Scientist: The target is a bacterial Rlx domain protein.

Target sequence: MATIKLARSTSCSRCINYAEPRATVKSGFNCDVNYAKTQMKATRMIYGKDDKVQAHTLIQSFKPGEVTPEQANKLGYQLAEKVADGHQVAIYTHTDKDHIHNHLVINSVNMDTGLKFQAHGQKAIQEVKDMNDQMC

Starting minibinder: DENDPEADAAFAVFMIMVEFAAENNYSGIDFTMDPKTGSFAQMVATLRRYLDSFAKKFGPEAVAELERRVKALE

Folding the sequences together gives this model.
Amino acid sequence: MATIKLARSTSCSRCINYAEPRATVKSGFNCDVNYAKTQMKATRMIYGKDDKVQAHTLIQSFKPGEVTPEQANKLGYQLAEKVADGHQVAIYTHTDKDHIHNHLVINSVNMDTGLKFQAHGQKAIQEVKDMNDQMC
Amino acid sequence: DENDPEADAAFAVFMIMVEFAAENNYSGIDFTMDPKTGSFAQMVATLRRYLDSFAKKFGPEAVAELERRVKALE
């Protein structure tokens, strides 16, 4: 069973720069993971919302031996589909600790609506945790 | 803003804290990073506010590991 921590950042590029170099598996939901910074910025610029919170980072931590790196990345992609529909998400799987982790970097702006991702406050965080528990 | 090593280091401390919280299923912190107000010293100070709680809950080895990860940034 995976645990989740959600964080907000005013720098999407730093979220990606932190997560990408140590990723053993990476994928993109609604974006090409190899161009995630550029594509996410373009979406924020299209809607004029490149200020303040630019991205959310979701850390999904698995227990030792619970998943393979490939399984973990697939679960991260599925979580992105559930919690961040219409958002670009870059999914980076790290395997350099006992706990395999996914980093989901979620662009703040929805490509379809132009509205910002709502993932702060106790209620919003609990909804993400509930969705993760359903998958796992 | 992408060429700011101080901000990069501060961000790394922030992410180390978020990763540690996820690894240990720690729910006591709402994590937000703001580059305009975040600095390495501020993030280290933030970490230090939680060290006693972390040591009591997870033991001194967990705190030592967390400090080791932060030291690797220096």
């Amino acid at each position: 069973m995976a645990t989740i921590k959600l964080a907000r950042s005013t720098s999407c590029s730093r979220c990606i720069n932190y997560a990408e170099p140590r990723a053993t598996v990476k994928s993109g939901f609604n974006c090409d993971v190899n161009y995630a910074k550029t594509q996410m910025k373009a979406t924020r610029m299209i809607y004029g919302k490149d200020d303040k919170v630019q991205a959310h980072t979701l850390i999904q931590s698995f227990k030792p031996g619970e998943v393979t790196p490939e399984q973990a990345n697939k679960l991260g992609y599925q979580l992105a589909e559930k919690v961040a529909d219409g958002h670009q998400v870059a999914i980076y799987t790290h395997t350099d600790k006992d706990h395999i982790h996914n980093h989901l970097v979620i662009n703040s702006v929805n490509m379809d609506t132009g509205l910002k991702f709502q993932a702060h406050g106790q209620k919003a965080i609990q909804e993400v945790k509930d969705m993760n528990d359903q998958m796992c | 803003d992408e060429n700011d090593p101080e901000a990069d280091a501060a961000f790394a401390v922030f992410m180390i804290m978020v990763e540690f919280a996820a690894e240990n299923n720690y729910s006591g912190i709402d994590f937000t990073m703001d580059p305009k107000t975040g600095s390495f010293a501020q993030m280290v100070a933030t970490l230090r506010r939680y060290l006693d709680s972390f040591a009591k809950k997870f033991g001194p080895e967990a705190v030592a590991e967390l400090e080791r990860r932060v030291k690797a940034l220096e």

Colleague: All structures and binding effects discussed here are computed, not measured.

Scientist: The first design is V18->Y + P35->N. Binder V18, in helix 1, rests on target A7 and I59, and loop residue P35 on target T10. Does it gain or lose affinity?

Colleague: Neither; predicted affinity is about the same, so the start remains the working design. The tyrosine meets target K5 and A7 but leaves I59, and the asparagine hydrogen-bonds to target S9. These trades may roughly cancel.

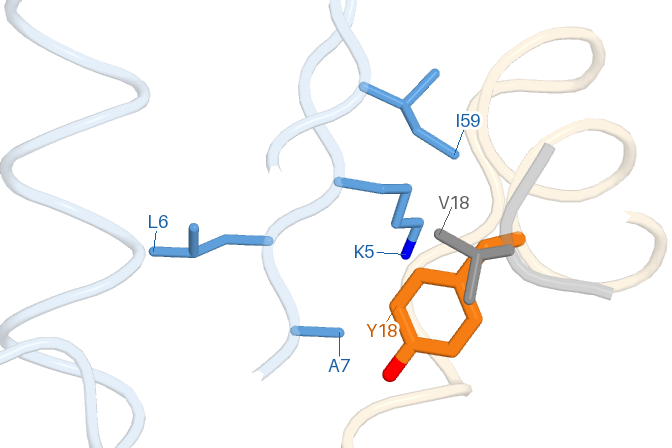
V18->Y near target K5, A7 and I59, with the old side chain gray, the new one orange and target residues blue. The close-ups each come from a single predicted structure, whose polar contacts are dashed; the text counts only contacts that most of the models share.

Scientist: In M15->E + T32->D, the helix methionine lies against target Y18 and I59, and the strand threonine hydrogen-bonds to target R8. Does this design bind more poorly?

Colleague: No, predicted binding is comparable, and neither swap is kept. The glutamate retains target Y18 but loses I59, while the aspartate forms a salt bridge with target R8, perhaps compensating.

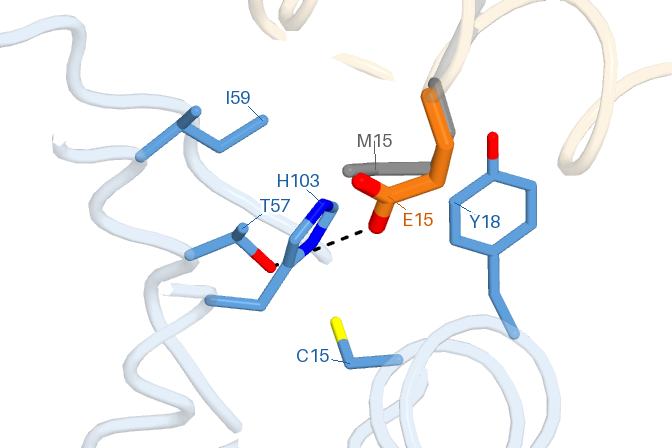
M15->E beside target Y18, T57 and I59.

Scientist: N25->D + P35->D changes loop residues touching target T3 and T10, respectively. Is that harmful or helpful?

Colleague: Very helpful in the predictions, and this becomes the working design. Binder D25 still touches target T3. Binder D35 hydrogen-bonds to target S9 and T10 and forms a salt bridge with R14, while the backbone of binder K36 also bonds to target T10. An acid seems well suited to this polar, positive patch, though the swaps are not tested separately.

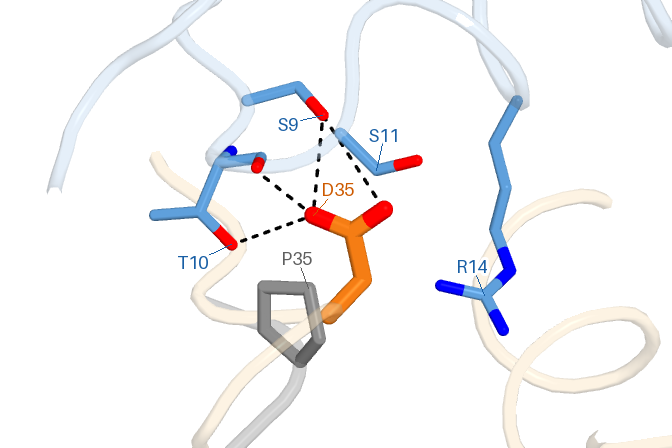
P35->D with target S9, T10, S11 and R14.

Scientist: Does A21->E + A22->I improve affinity? In the helix, binder A21 touches target K5; binder A22 touches target I59 and bonds through its backbone to target T3.

Colleague: No, predicted affinity drops sharply. The glutamate pairs with target K5, and the isoleucine reaches target K5, I59, S61 and H99, but the bond to T3 disappears. Binder V18 also leaves target A7. Larger side chains may keep the helix from seating closely.

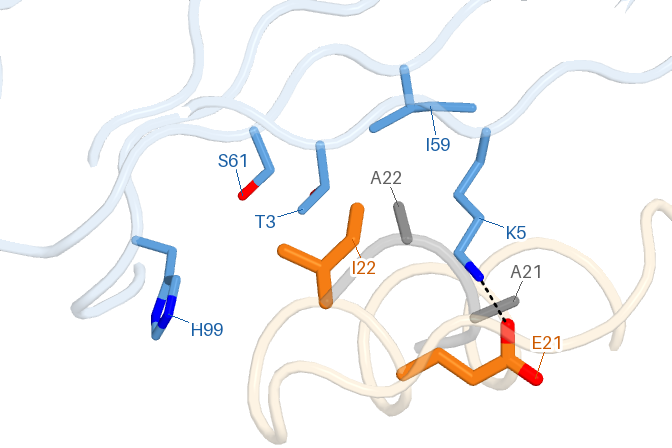
A21->E + A22->I among target T3, K5, I59, S61 and H99.

Scientist: Take A21->Q + T32->W, where the alanine touches target K5 and the threonine bonds to target R8. Is affinity gained or lost?

Colleague: Lost, by the predictions. The glutamine still touches target K5. The tryptophan spreads over target L6, A7, R8, H56 and A119 without the hydrogen bond, and binder F31 leaves target K5 and A7. The added bulk may disturb the strand's fit.

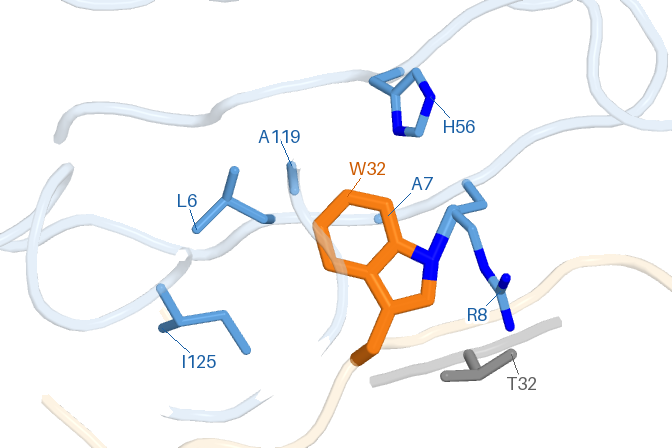
T32->W near target R8, H56 and A119, with the old binder overlaid on the new pose.

Scientist: In D4->E + F31->Y, the loop aspartate only grazes target R14. The strand phenylalanine contacts target K5 and A7 and pairs backbones with R8. Is binding poorer than in the working design?

Colleague: Yes, it is predicted to be much poorer. The glutamate gains a salt bridge with target R14 and the tyrosine keeps the old contacts, but binder D34 and D35 each lose hydrogen bonding to target T10. That loop may be disturbed, though the contacts don't show which swap is responsible.

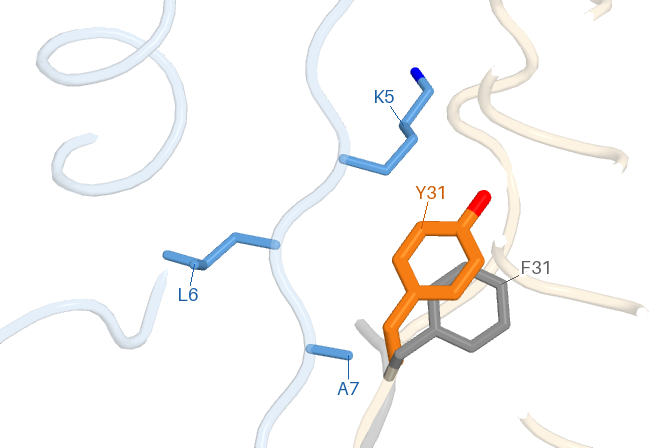
F31->Y beside target K5, L6 and A7.

Scientist: A7->W + I16->E alters helix residues that just brush target R14 and Y18, respectively. Does it harm or help the complex?

Colleague: It helps predicted binding, and both swaps join the working design. Neither new side chain makes much contact, so the effect may be indirect. Elsewhere, binder E2 gains a hydrogen bond to target S13 and binder D25 a salt bridge with target K5, although some packing is lost.

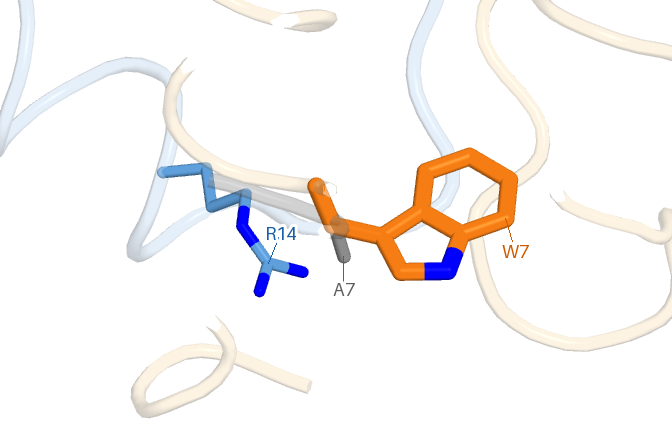
A7->W near target R14.

Scientist: Does W7->E + V18->I improve affinity? The tryptophan hardly reaches target R14, and the valine sits against target A7 and I59.

Colleague: No, computed affinity drops. The glutamate forms a salt bridge with target R14 and the isoleucine keeps the valine's partners. However, binder M15 and A22 both lose target I59, and binder F11 loses target Y18, suggesting that the helix sits less snugly.

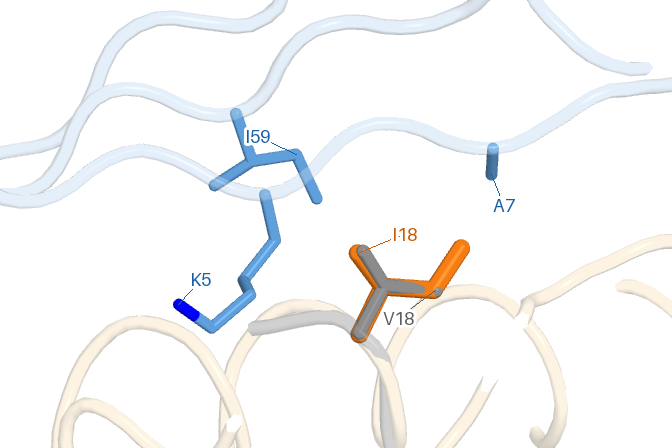
V18->I with target K5, A7 and I59.

Scientist: In T32->D + K36->S, the threonine bonds to target R8. The loop lysine lies against target T10 and bonds to its backbone, though close to the positive target R14. Does affinity rise or fall?

Colleague: It is predicted to fall steeply. The aspartate pairs with target R8, but the serine scarcely reaches target T10. Since T32->D is tolerated alongside M15->E, losing the lysine's hold is the likelier cause.

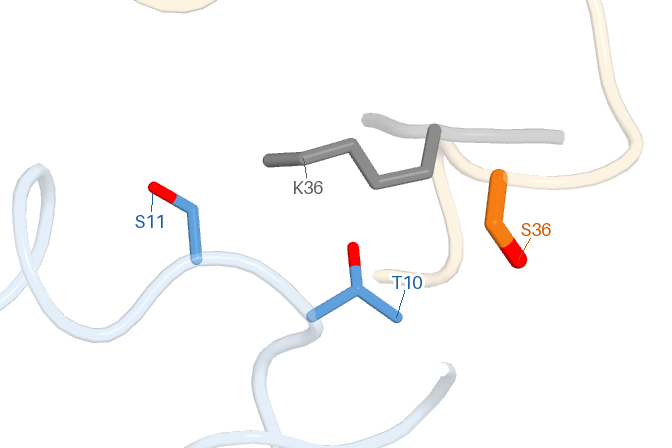
K36->S beside target T10 and S11.

Scientist: F31->M + M33->F changes the strand. Binder F31 touches target A7 and binder M33 touches target S9, while their backbones pair with target R8 and, for the methionine, T10. Does this design bind more weakly?

Colleague: No, it is predicted to bind more strongly and becomes the working design. The backbone pairing holds. Binder M31 touches target K5, while binder F33 keeps target S9 and adds a backbone hydrogen bond to T10. Binder D25 switches from target K5 to K129, which binder S27 also engages. Moving the ring may settle the strand better, despite a lost salt bridge between binder D30 and target R8.

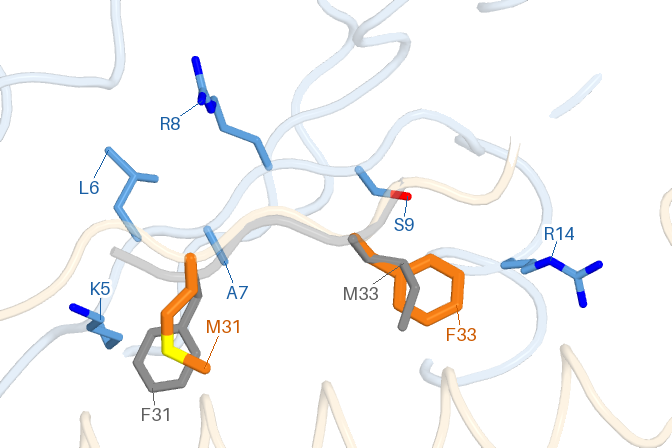
F31->M + M33->F along target K5 through S9, with R14.

Scientist: Is A21->Q + D34->P harmful or helpful? The alanine contacts target K5, and the loop aspartate contacts target T10.

Colleague: Very harmful, as modelled. The glutamine keeps target K5, but binder A22 and M31 lose it. The proline only skims target T10, and binder D35 loses a hydrogen bond there. Proline may constrain the loop, but both designs containing A21->Q fare worse, so either swap could contribute.

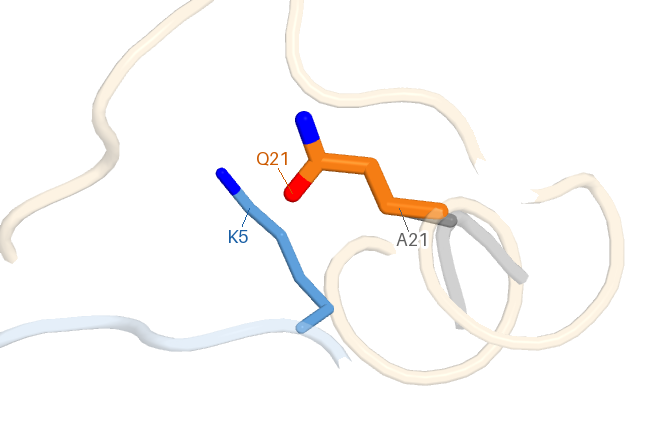
A21->Q next to target K5.

Scientist: Does A22->Y + F33->Y improve affinity? The alanine bonds to target T3 and touches K5 and I59; the phenylalanine lies on target S9 and pairs with R8 and T10.

Colleague: No, expected affinity drops greatly. Binder Y33 keeps those contacts and adds target R14. Binder Y22 adds target S61 and H101 but loses the bond to T3, as isoleucine does there. That again suggests little room at binder position 22.

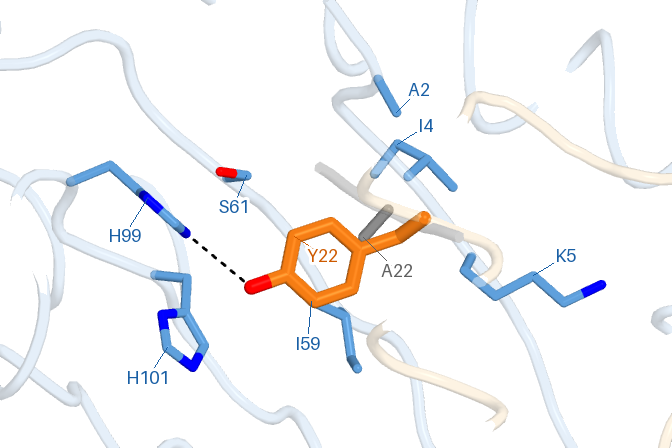
A22->Y among target K5, I59, S61 and H101.

Scientist: In T32->V + D35->P, the threonine hydrogen-bonds to target R8, while the aspartate bonds to target T10 and pairs with R14. Does the design gain or lose affinity?

Colleague: It loses a great deal of predicted affinity. Valine still touches target R8 but has no hydroxyl to bond with it. Proline makes little contact with target T10 or R14, and binder F33 and K36 also lose bonds to target T10. Dismantling this polar network probably explains the drop.

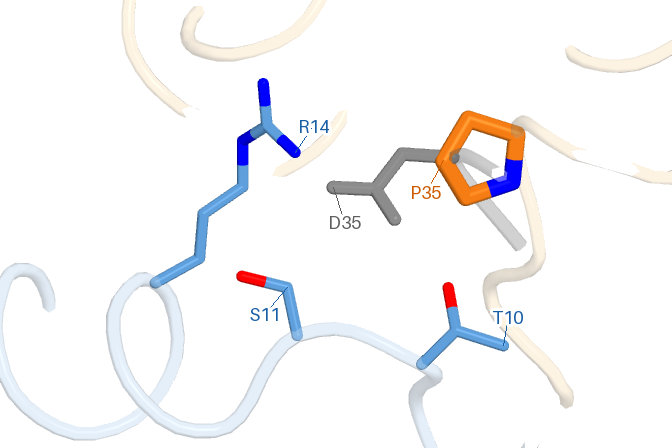
D35->P near target T10, S11 and R14.

Scientist: F14->Q + E19->N is on the helix. The phenylalanine touches target A7; the glutamate hydrogen-bonds to target Y18 and H103 and forms salt bridges with R22 and K97. Would you say binding is poorer?

Colleague: Yes, modelled binding is poorer. The glutamine leaves target A7 and merely brushes R8. The asparagine bonds to target H103 and touches H101 but, being shorter and neutral, loses the other links. Lost packing and lost charge could both matter.

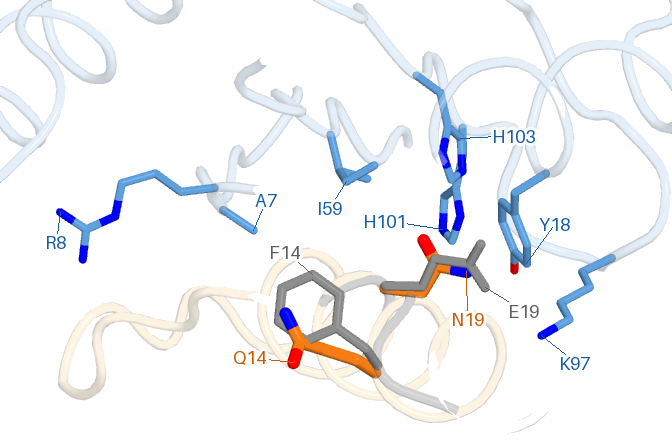
F14->Q + E19->N with target A7, R8, Y18, K97 and H103.

Scientist: Does F11->L + M31->K harm or help? The helix phenylalanine rests against target R14, C15 and Y18, and the strand methionine against target K5.

Colleague: It harms predicted binding severely. The leucine keeps the same partners, and the lysine touches target K5 and A7 with backbone pairing intact. Yet binder V18 loses target K5, binder A22 loses target I59, and binder D25 loses target K129. A positive charge beside target K5 may be unfavorable.

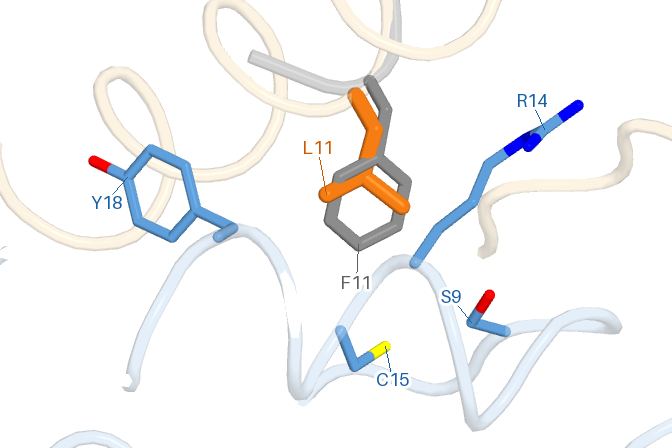
F11->L beside target R14, C15 and Y18.

Scientist: Does W7->A + F11->L improve affinity? The tryptophan only grazes target R14, and the phenylalanine again contacts target R14, C15 and Y18.

Colleague: No, predicted affinity is steady, so the working design stays. The alanine touches target R14 and the leucine preserves the ring's contacts. The tryptophan therefore looks dispensable, and M31->K becomes the likelier cause of the previous design's drop.

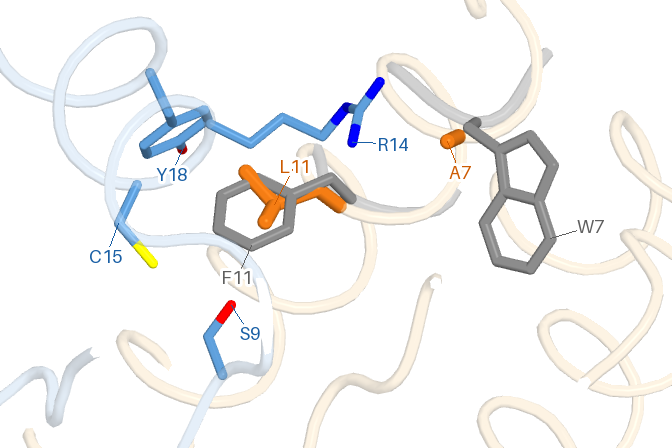
W7->A + F11->L with target S9, R14, C15 and Y18.

Scientist: Which design is best overall?

Colleague: The one carrying A7->W + I16->E + N25->D + F31->M + M33->F + P35->D. It is predicted to bind far better than the start, with a confidently modelled interface.

Final sequence: DENDPEWDAAFAVFMEMVEFAAENDYSGIDMTFDDKTGSFAQMVATLRRYLDSFAKKFGPEAVAELERRVKALE

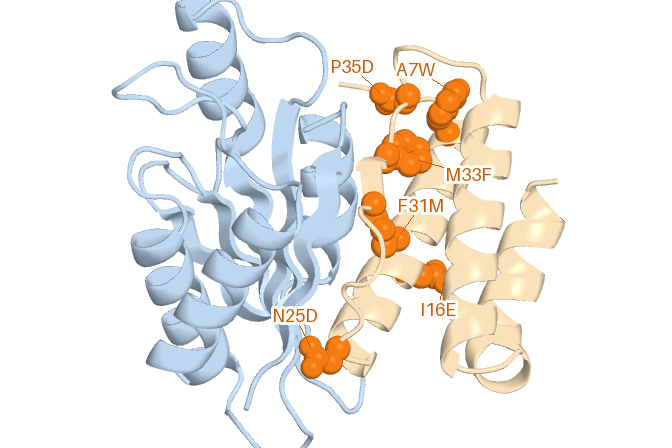
The final complex, with the target pale blue, the binder pale orange and side chains that differ from the start as orange spheres.

Scientist: What does this target want from a binder?

Colleague: The predictions favor a closely seated helix beside a strand whose positions 31 and 33 pair with the backbone of target R8 and T10. Because swaps come in pairs, individual preferences are inferences.

On the binder helix, they favor hydrophobic residues at 11, 14 and 18, against target Y18, A7 and I59, with phenylalanine or leucine serving at 11. Binder M15 shares that surface but seems replaceable. Alanine suits binder positions 21 and 22, and glutamate at 19 reaches target R22 and K97.

Along the binder strand and its flanking loops, they favor M31, a hydrogen-bonding T32 and F33, with D25 near target K129, D35 engaging target T10 and R14, and D34 and K36 supporting the hold on target T10.

They disfavor bulk at binder positions 21 and 22, tryptophan at 32, positive charge at 31, proline at 34 or 35, and serine at 36. Acids suit this positive surface, but an extra salt bridge does not appear to make up for unseating the helix or loosening the binder loop at target T10.